Student: The target is a RES domain-containing protein from Verrucomicrobiota.

Target sequence: MSAPETLTVWRLCSRKFAASAFSGEGARLYGGRWSPPGIAAVYCSESRALAALEVLAHIEDTADFAAIPWVARSIDLPVAEIEKPSRVPASWRQFPYIAATQRFGDDWLRTARAVALRLPSAIIPGEFNYLLNPAHPSFPKLRIGKPSPFRFDPRLKGK

Starting minibinder: MKKEVVKRLIGDLDLPSLKKRLKEFGLTEEEAIKNSKKENGYIIIYDKKGEKIVKLLVSPFINF

This is the structural model for those sequences.
Amino acid sequence: MSAPETLTVWRLCSRKFAASAFSGEGARLYGGRWSPPGIAAVYCSESRALAALEVLAHIEDTADFAAIPWVARSIDLPVAEIEKPSRVPASWRQFPYIAATQRFGDDWLRTARAVALRLPSAIIPGEFNYLLNPAHPSFPKLRIGKPSPFRFDPRLKGK
Amino acid sequence: MKKEVVKRLIGDLDLPSLKKRLKEFGLTEEEAIKNSKKENGYIIIYDKKGEKIVKLLVSPFINF
């Protein structure tokens, strides 16, 4: 009998916050595409490359970008604990974020029926981000990788 | 409004461009927190004349 299948997903963070990378505090304070403010959630990406693109989209100044000592951290998800919705709300790619996608994630978080929800990336068609529920009973048992240094190539911000 | 979030963005992320903009417009961190609003996923900081001087996109992909 082989070990249970897992999927490794990724999150970038500043070195300063590496220990709390999976707390869900940022989403609780601020919300995001798939969750409103007021509920903890962790946003991860299927790869470090996608995680890097998500971060790049949110930092406008190259000097700020270079000044932050980034790390990557992984978390291993049991495949059986990943819910893959057949549909997401229409217009989910919209920015500013729409209430329908925030309610969709909020409703899912409240059910606590799985530890992770696979969601489409607005940046790369066919790639996925993962919404994790830190309040799910299985969450404390997930394997989290050691922080590893991550450096953005200076050419990635167009200079 | 979410003063704690703005305080964390200024202090915890330590963004050089934000510090530069506050200095250029003569705002302290306390004034920037007081003169800020959240709009559609952005934190917007206003000067004393009501003009937008800083617009920050905050994302749950960026660590807190």
């Amino acid at each position: 009998m082989s070990a249970p299948e897992t999927l490794t997903v990724w999150r970038l963070c500043s070195r300063k916050f590496a220990a709390s990378a999976f707390s869900g505090e940022g989403a609780r304070l601020y919300g995001g595409r798939w969750s409103p403010p007021g509920i903890a959630a962790v946003y991860c990406s299927e790869s470090r490359a996608l995680a890097a693109l998500e971060v790049l989209a949110h930092i406008e100044d190259t000097a700020d970008f270079a000044a932050i000592p980034w790390v990557a951290r992984s978390i291993d998800l049991p495949v059986a604990e990943i819910e893959k919705p057949s549909r997401v709300p229409a217009s989910w790619r919209q920015f500013p974020y729409i209430a329908a996608t925030q309610r969709f994630g909020d409703d899912w978080l409240r059910t606590a029926r799985a530890v992770a929800l696979r969601l489409p990336s607005a940046i790369i068609p066919g790639e996925f981000n993962y919404l994790l529920n830190p309040a799910h009973p299985s969450f404390p048992k997930l394997r989290i990788g050691k922080p590893s240094p991550f450096r953005f190539d200076p050419r990635l911000k167009g200079k | 409004m979410k003063k704690e979030v703005v305080k964390r963005l200024i202090g915890d992320l330590d963004l050089p461009s934000l510090k530069k903009r506050l200095k250029e417009f003569g705002l302290t961190e306390e004034e920037a927190i007081k003169n800020s609003k959240k709009e559609n996923g952005y934190i917007i900081i206003y000067d004393k004349k009501g003009e937008k001087i800083v617009k920050l996109l905050v994302s749950p992909f960026i660590n807190f």

None of these binders has been made or tested, so all structures and outcomes are predictions.

What does the binder mutation K55L do?

Tutor: The calculation disfavors it, so K55 stays. This lysine, on the binder's third strand, only grazes the target's E60. With leucine there, the binder cannot be placed reliably, and such a marginal contact does little to explain why.

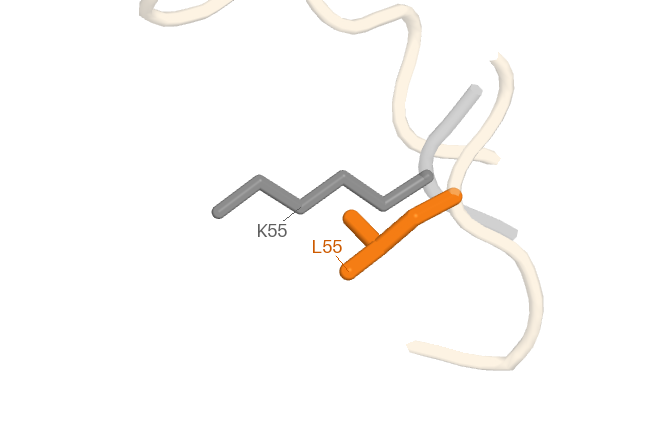
K55L is shown with the old side chain gray and the new one orange, with no target residue, otherwise blue, near enough to draw. Only one of the repeated predictions is pictured each time, with dashes for its possible hydrogen bonds; the description keeps to bonds found in a majority of the models.

Student: What about L15R together with Y42L?

Tutor: The modelled interface improves, and both mutations carry forward. In a binder loop, L15 rests against the target's D64. Arginine keeps that contact, adds a salt bridge to the acidic side chain and reaches target I59. On the second strand, leucine at 42 meets target F95 as tyrosine does. Hydrogen bonds also appear from binder L9 and D12 to target Y30, and from binder N40 to the backbone of target Y97. Charge pairing plausibly helps, but this step cannot separate the mutations.

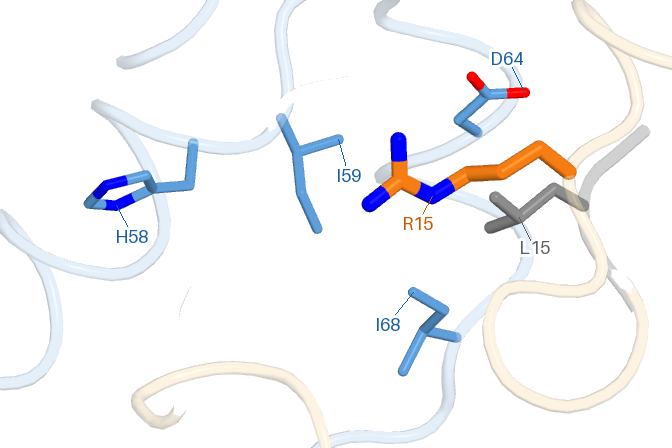
L15R is shown beside target residues H58, I59, D64 and I68.

Student: How does K38F fare on that background?

Tutor: It is superior by the score and joins the best design so far. K38, on the binder's first strand, only brushes the target's Y30 and P37, whereas phenylalanine lies against Y30. An aromatic ring probably offers that tyrosine a better surface than a flexible, charged chain does. The gain comes despite losses elsewhere, including the contact between binder L42 and target F95.

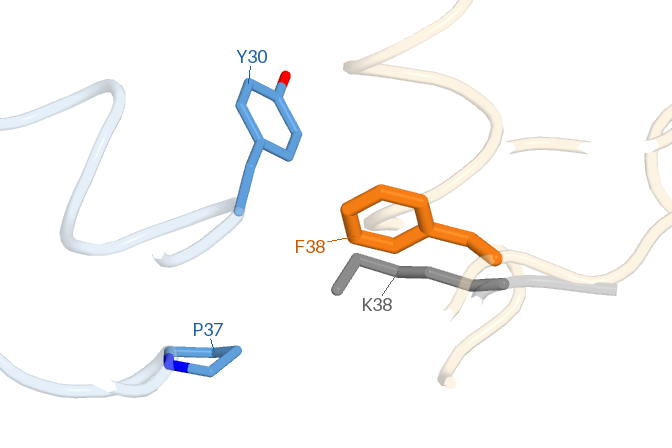
K38F appears with the target's Y30 and P37.

Student: And P16Q with L56V?

Tutor: The modelled interface deteriorates, so neither is kept. P16, in the binder's second helix, sits against target D64 and A67, while glutamine hardly reaches D64. Position 56, on the third strand, is peripheral with either residue. Binder L9 also loses its hold on target Y30, and binder E4 gains a salt bridge to target R28 but approaches the like-charged E25. Losing the proline's compact fit may matter, though the blame cannot be assigned.

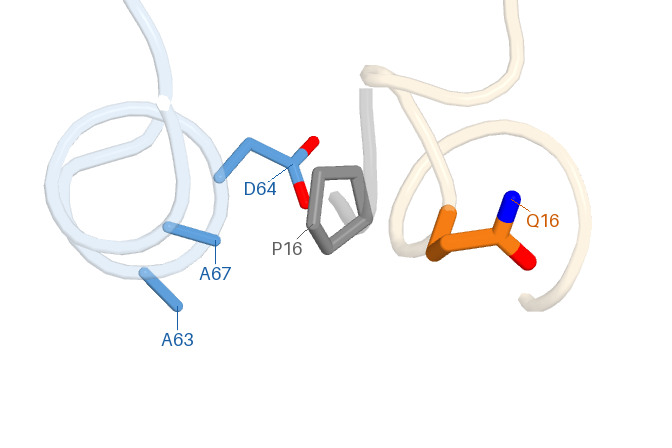
P16Q is drawn with target residues A63, D64 and A67.

Student: What happens with F61L?

Tutor: The calculation favors it, and it is retained. In the binder's C-terminal loop, F61 contacts target Y43, C44, E54 and N129, and leucine keeps all but C44 in this model. Binder P60 now reaches target G31, and binder L42 regains target F95. Perhaps the smaller hydrophobic side chain lets the loop settle more comfortably.

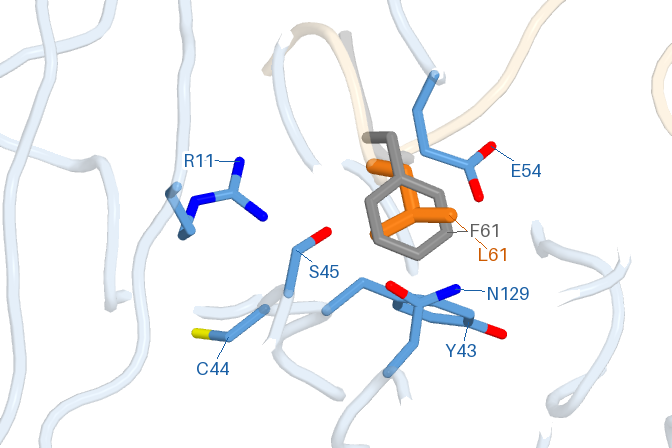
F61L is shown among target residues including Y43, C44, E54 and N129.

Student: What does R15K do?

Tutor: It is predicted to destabilize the complex greatly, so arginine stays. Binder R15 lies against both I59 and D64 of the target, while lysine touches only D64. Both are positive, which suggests that arginine's reach and broad guanidinium group matter beyond charge alone.

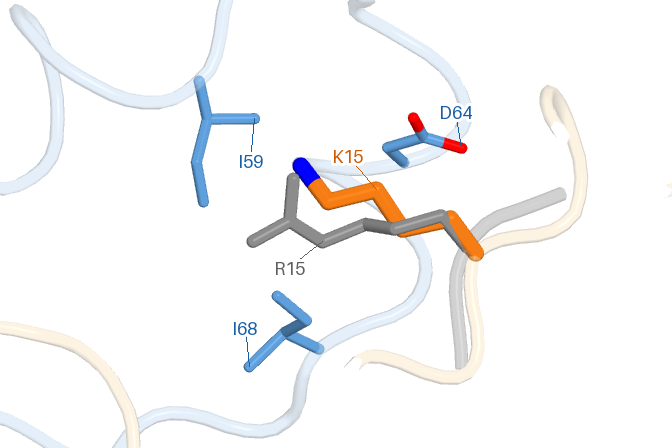
R15K appears beside the target's I59, D64 and I68.

Student: How about L57A and I62V together?

Tutor: This pair is predicted to stabilize the complex, and both enter the best design so far. On the binder's third strand, alanine at 57 keeps leucine's contact with target F95 but gives up H58. In the C-terminal loop, valine at 62 retains target V55, H58 and I59 while leaving E54. Binder L42 additionally reaches target P96. Smaller side chains may allow a closer fit, although neither mutation is assessed alone.

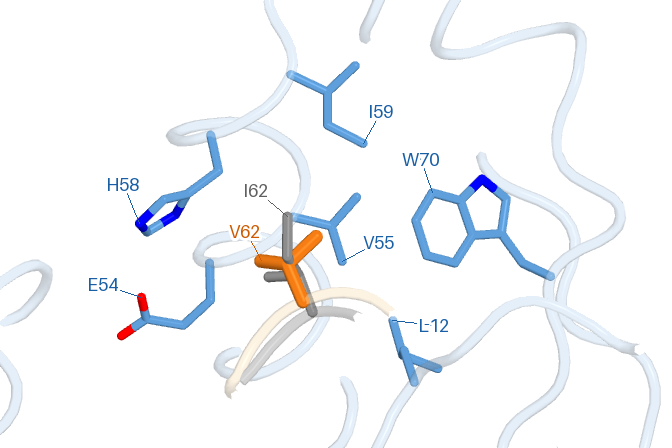
I62V is drawn with target residues including E54, V55, H58 and I59.

Student: What is the result of N40L?

Tutor: It is far inferior by the score and is dropped. N40, in the loop between the binder's first and second strands, nestles against target P96 and Y97, with a backbone-to-backbone hydrogen bond to Y97. The leucine variant has no dependable placement, so its contacts are unknown. Asparagine readily adopts turn conformations, and might support the shape that bond requires.

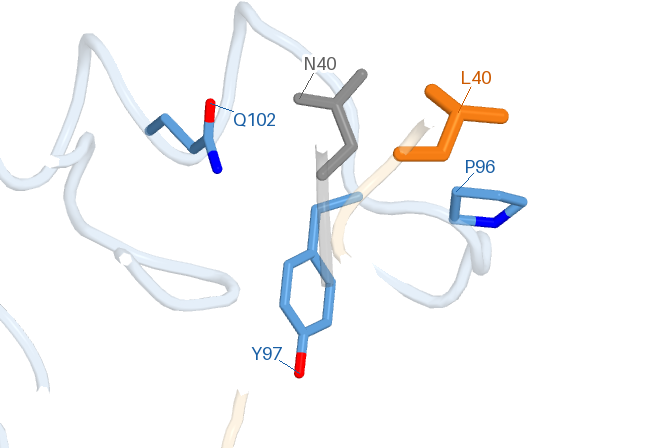
N40L is overlaid on the earlier design's pose, beside target P96, Y97 and Q102.

Student: And N40Q at the same position?

Tutor: The modelled interface is essentially unchanged in quality, and N40 remains. Glutamine preserves the backbone bond and packing with target Y97, though not the contact with P96. Taken with leucine, this suggests that a polar amide suits the loop, and that asparagine's particular geometry is not essential.

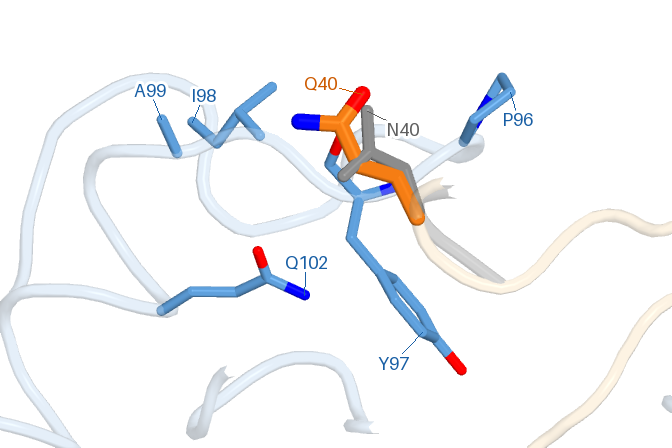
N40Q appears with target residues including P96, Y97 and Q102.

Student: What does the step to R8G bring?

Tutor: It comes out about level by the score, so R8 stays. In the binder's first helix, this arginine forms a salt bridge with target E25, leans on L29 and hydrogen-bonds through its backbone to Y30. Glycine keeps only the backbone bond, while binder D12 gains packing against target Y30. The arginine side chain therefore seems dispensable, or its loss is compensated.

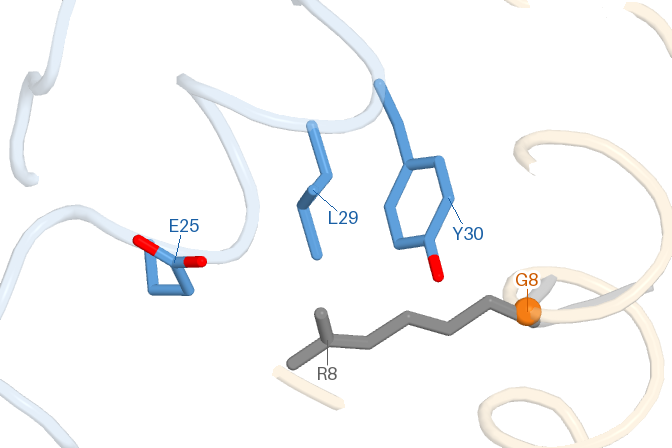
R8G is shown with the target's E25, L29 and Y30.

Student: What if R8F is combined with V62Y?

Tutor: The modelled interface deteriorates sharply, and both are discarded. Phenylalanine at 8 leaves arginine's partners for target S14, K16 and F17. Tyrosine at 62 keeps target V55 but trades H58 and I59 for L12 and W70. Binder L9 and D12 lose their hydrogen bonds to target Y30. This looks like a displaced first helix, for which either bulky ring could be responsible.

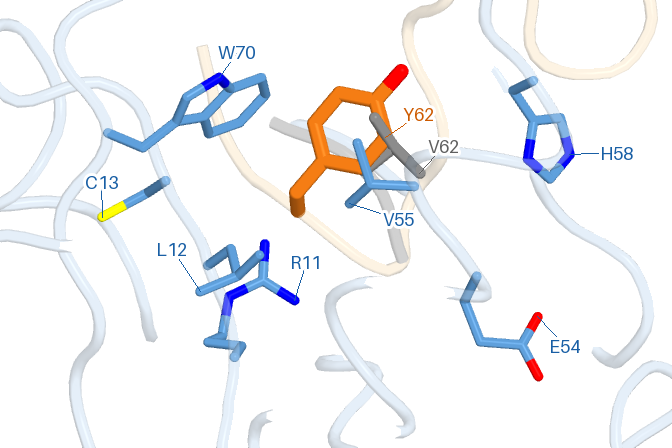
V62Y is drawn among target residues including L12, V55, H58 and W70.

Student: How does P60M do?

Tutor: The calculation strongly disfavors it, so proline is kept. In the binder's C-terminal loop, P60 fits against target A27, G31, G32 and Y43, and its backbone hydrogen-bonds to target R11. Methionine yields no trustworthy arrangement of the complex. Proline's ring probably both shapes the loop and fits a close surface that a long, flexible side chain cannot match.

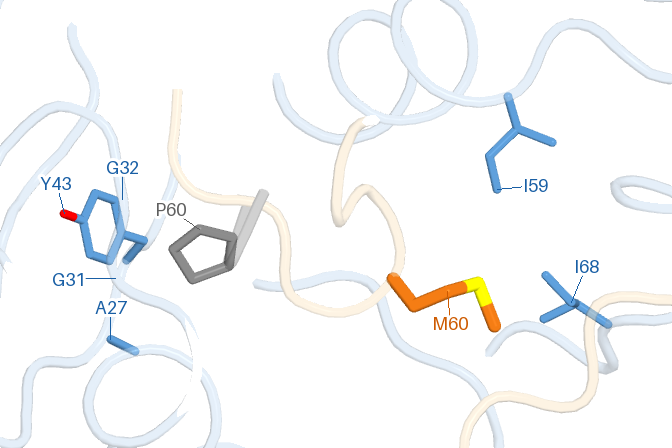
P60M is overlaid on the earlier design's pose, with target residues including A27, G31, G32 and Y43.

Student: What about R8E?

Tutor: A large destabilization of the complex is predicted, and R8 remains. The variant's position on the target is too uncertain to read contacts from. Since glycine is tolerated, losing arginine's salt bridge is unlikely to be the whole cause. More plausibly, the new negative charge is repelled by the target's E25.

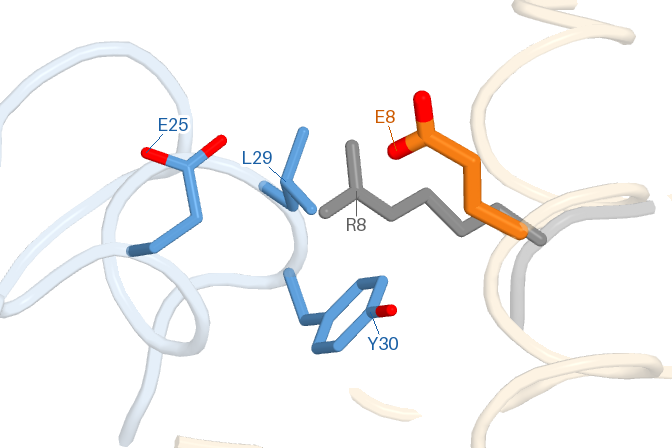
R8E appears beside target residues E25, L29 and Y30.

Student: And R8M paired with R15K?

Tutor: That pair is much inferior by the score, and neither carries forward. In the best design so far, binder R8 and R15 form salt bridges with target E25 and D64 respectively, whereas the variant has no convincing binding arrangement. R15K alone is already very costly on an earlier background, so this step says little about methionine at 8.

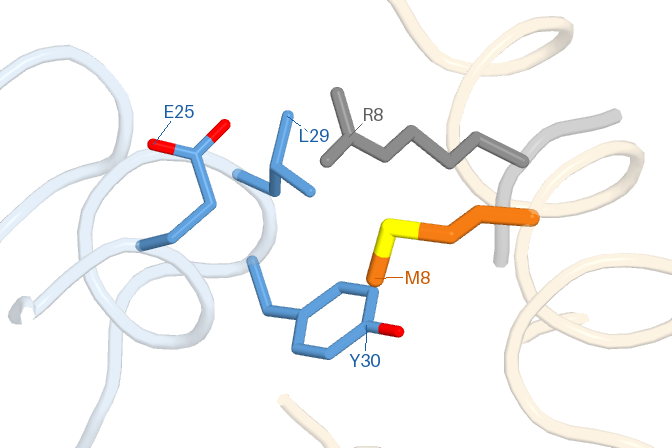
R8M is drawn with the target's E25, L29 and Y30.

Student: What comes of L9A?

Tutor: The modelled interface deteriorates markedly, so leucine stays. Either residue at this first-helix position touches target Y30 and makes a backbone hydrogen bond to it, so the local contacts do not explain the result. Farther away, binder A57 loses target F95, and binder V58 loses its backbone bond to target Y97. Leucine's bulk may help hold the binder in register.

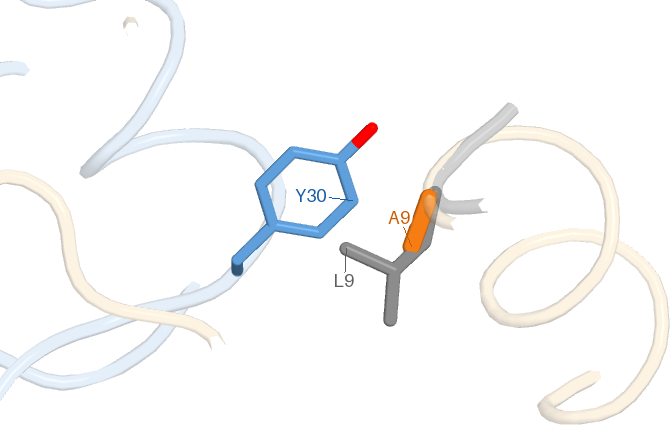
L9A is shown next to the target's Y30.

Student: How do R15V and P16K fare together?

Tutor: They are disfavored by the calculation and are not adopted. Valine at 15 still touches target D64 but lacks the salt bridge and the contact with I59. Lysine at 16 keeps target A67 and replaces proline's packing on D64 with a backbone hydrogen bond. Binder S17 also loses contact with target D61. A looser fit around D64 is a reasonable inference, but each mutation's share is unknown.

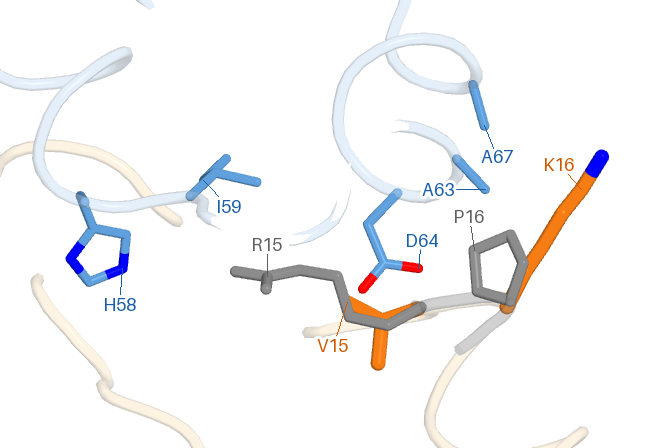
R15V and P16K appear with target residues H58, I59, A63, D64 and A67.

Student: Which design is best overall?

Tutor: It carries L15R, K38F, Y42L, L57A, F61L and I62V. It is far superior to the starting binder by the score, and its interface is predicted with confidence.

Final sequence: MKKEVVKRLIGDLDRPSLKKRLKEFGLTEEEAIKNSKFENGLIIIYDKKGEKIVKLAVSPLVNF

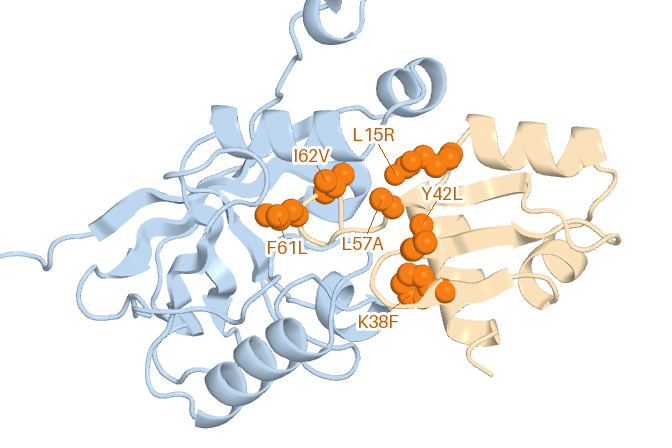
The whole final complex shows the target in pale blue and the binder in pale orange, with side chains that differ from the start as orange spheres.

Student: So what does this target want from a binder?

Tutor: The predictions favor hydrophobic packing around the target's Y30, supplied by binder L9 and F38 and supported by hydrogen bonds from the first helix. Near target I59 and D64, they favor arginine at binder position 15, with P16 beside it. Along target F95 to Y97, they favor an amide at binder position 40, accompanied by L42 and A57, which each arrive as part of a pair.

In the binder's C-terminal loop, compact nonpolar residues do best: proline at 60 against target G31 and G32, leucine at 61 against target Y43, and valine at 62, also from a pair, against target V55, H58 and I59.

The calculations argue against a negative charge at binder position 8, alanine at 9, lysine at 15, leucine at 40 or 55, and methionine at 60. Aromatic rings at 8 and 62 are also strongly disfavored, at least in combination.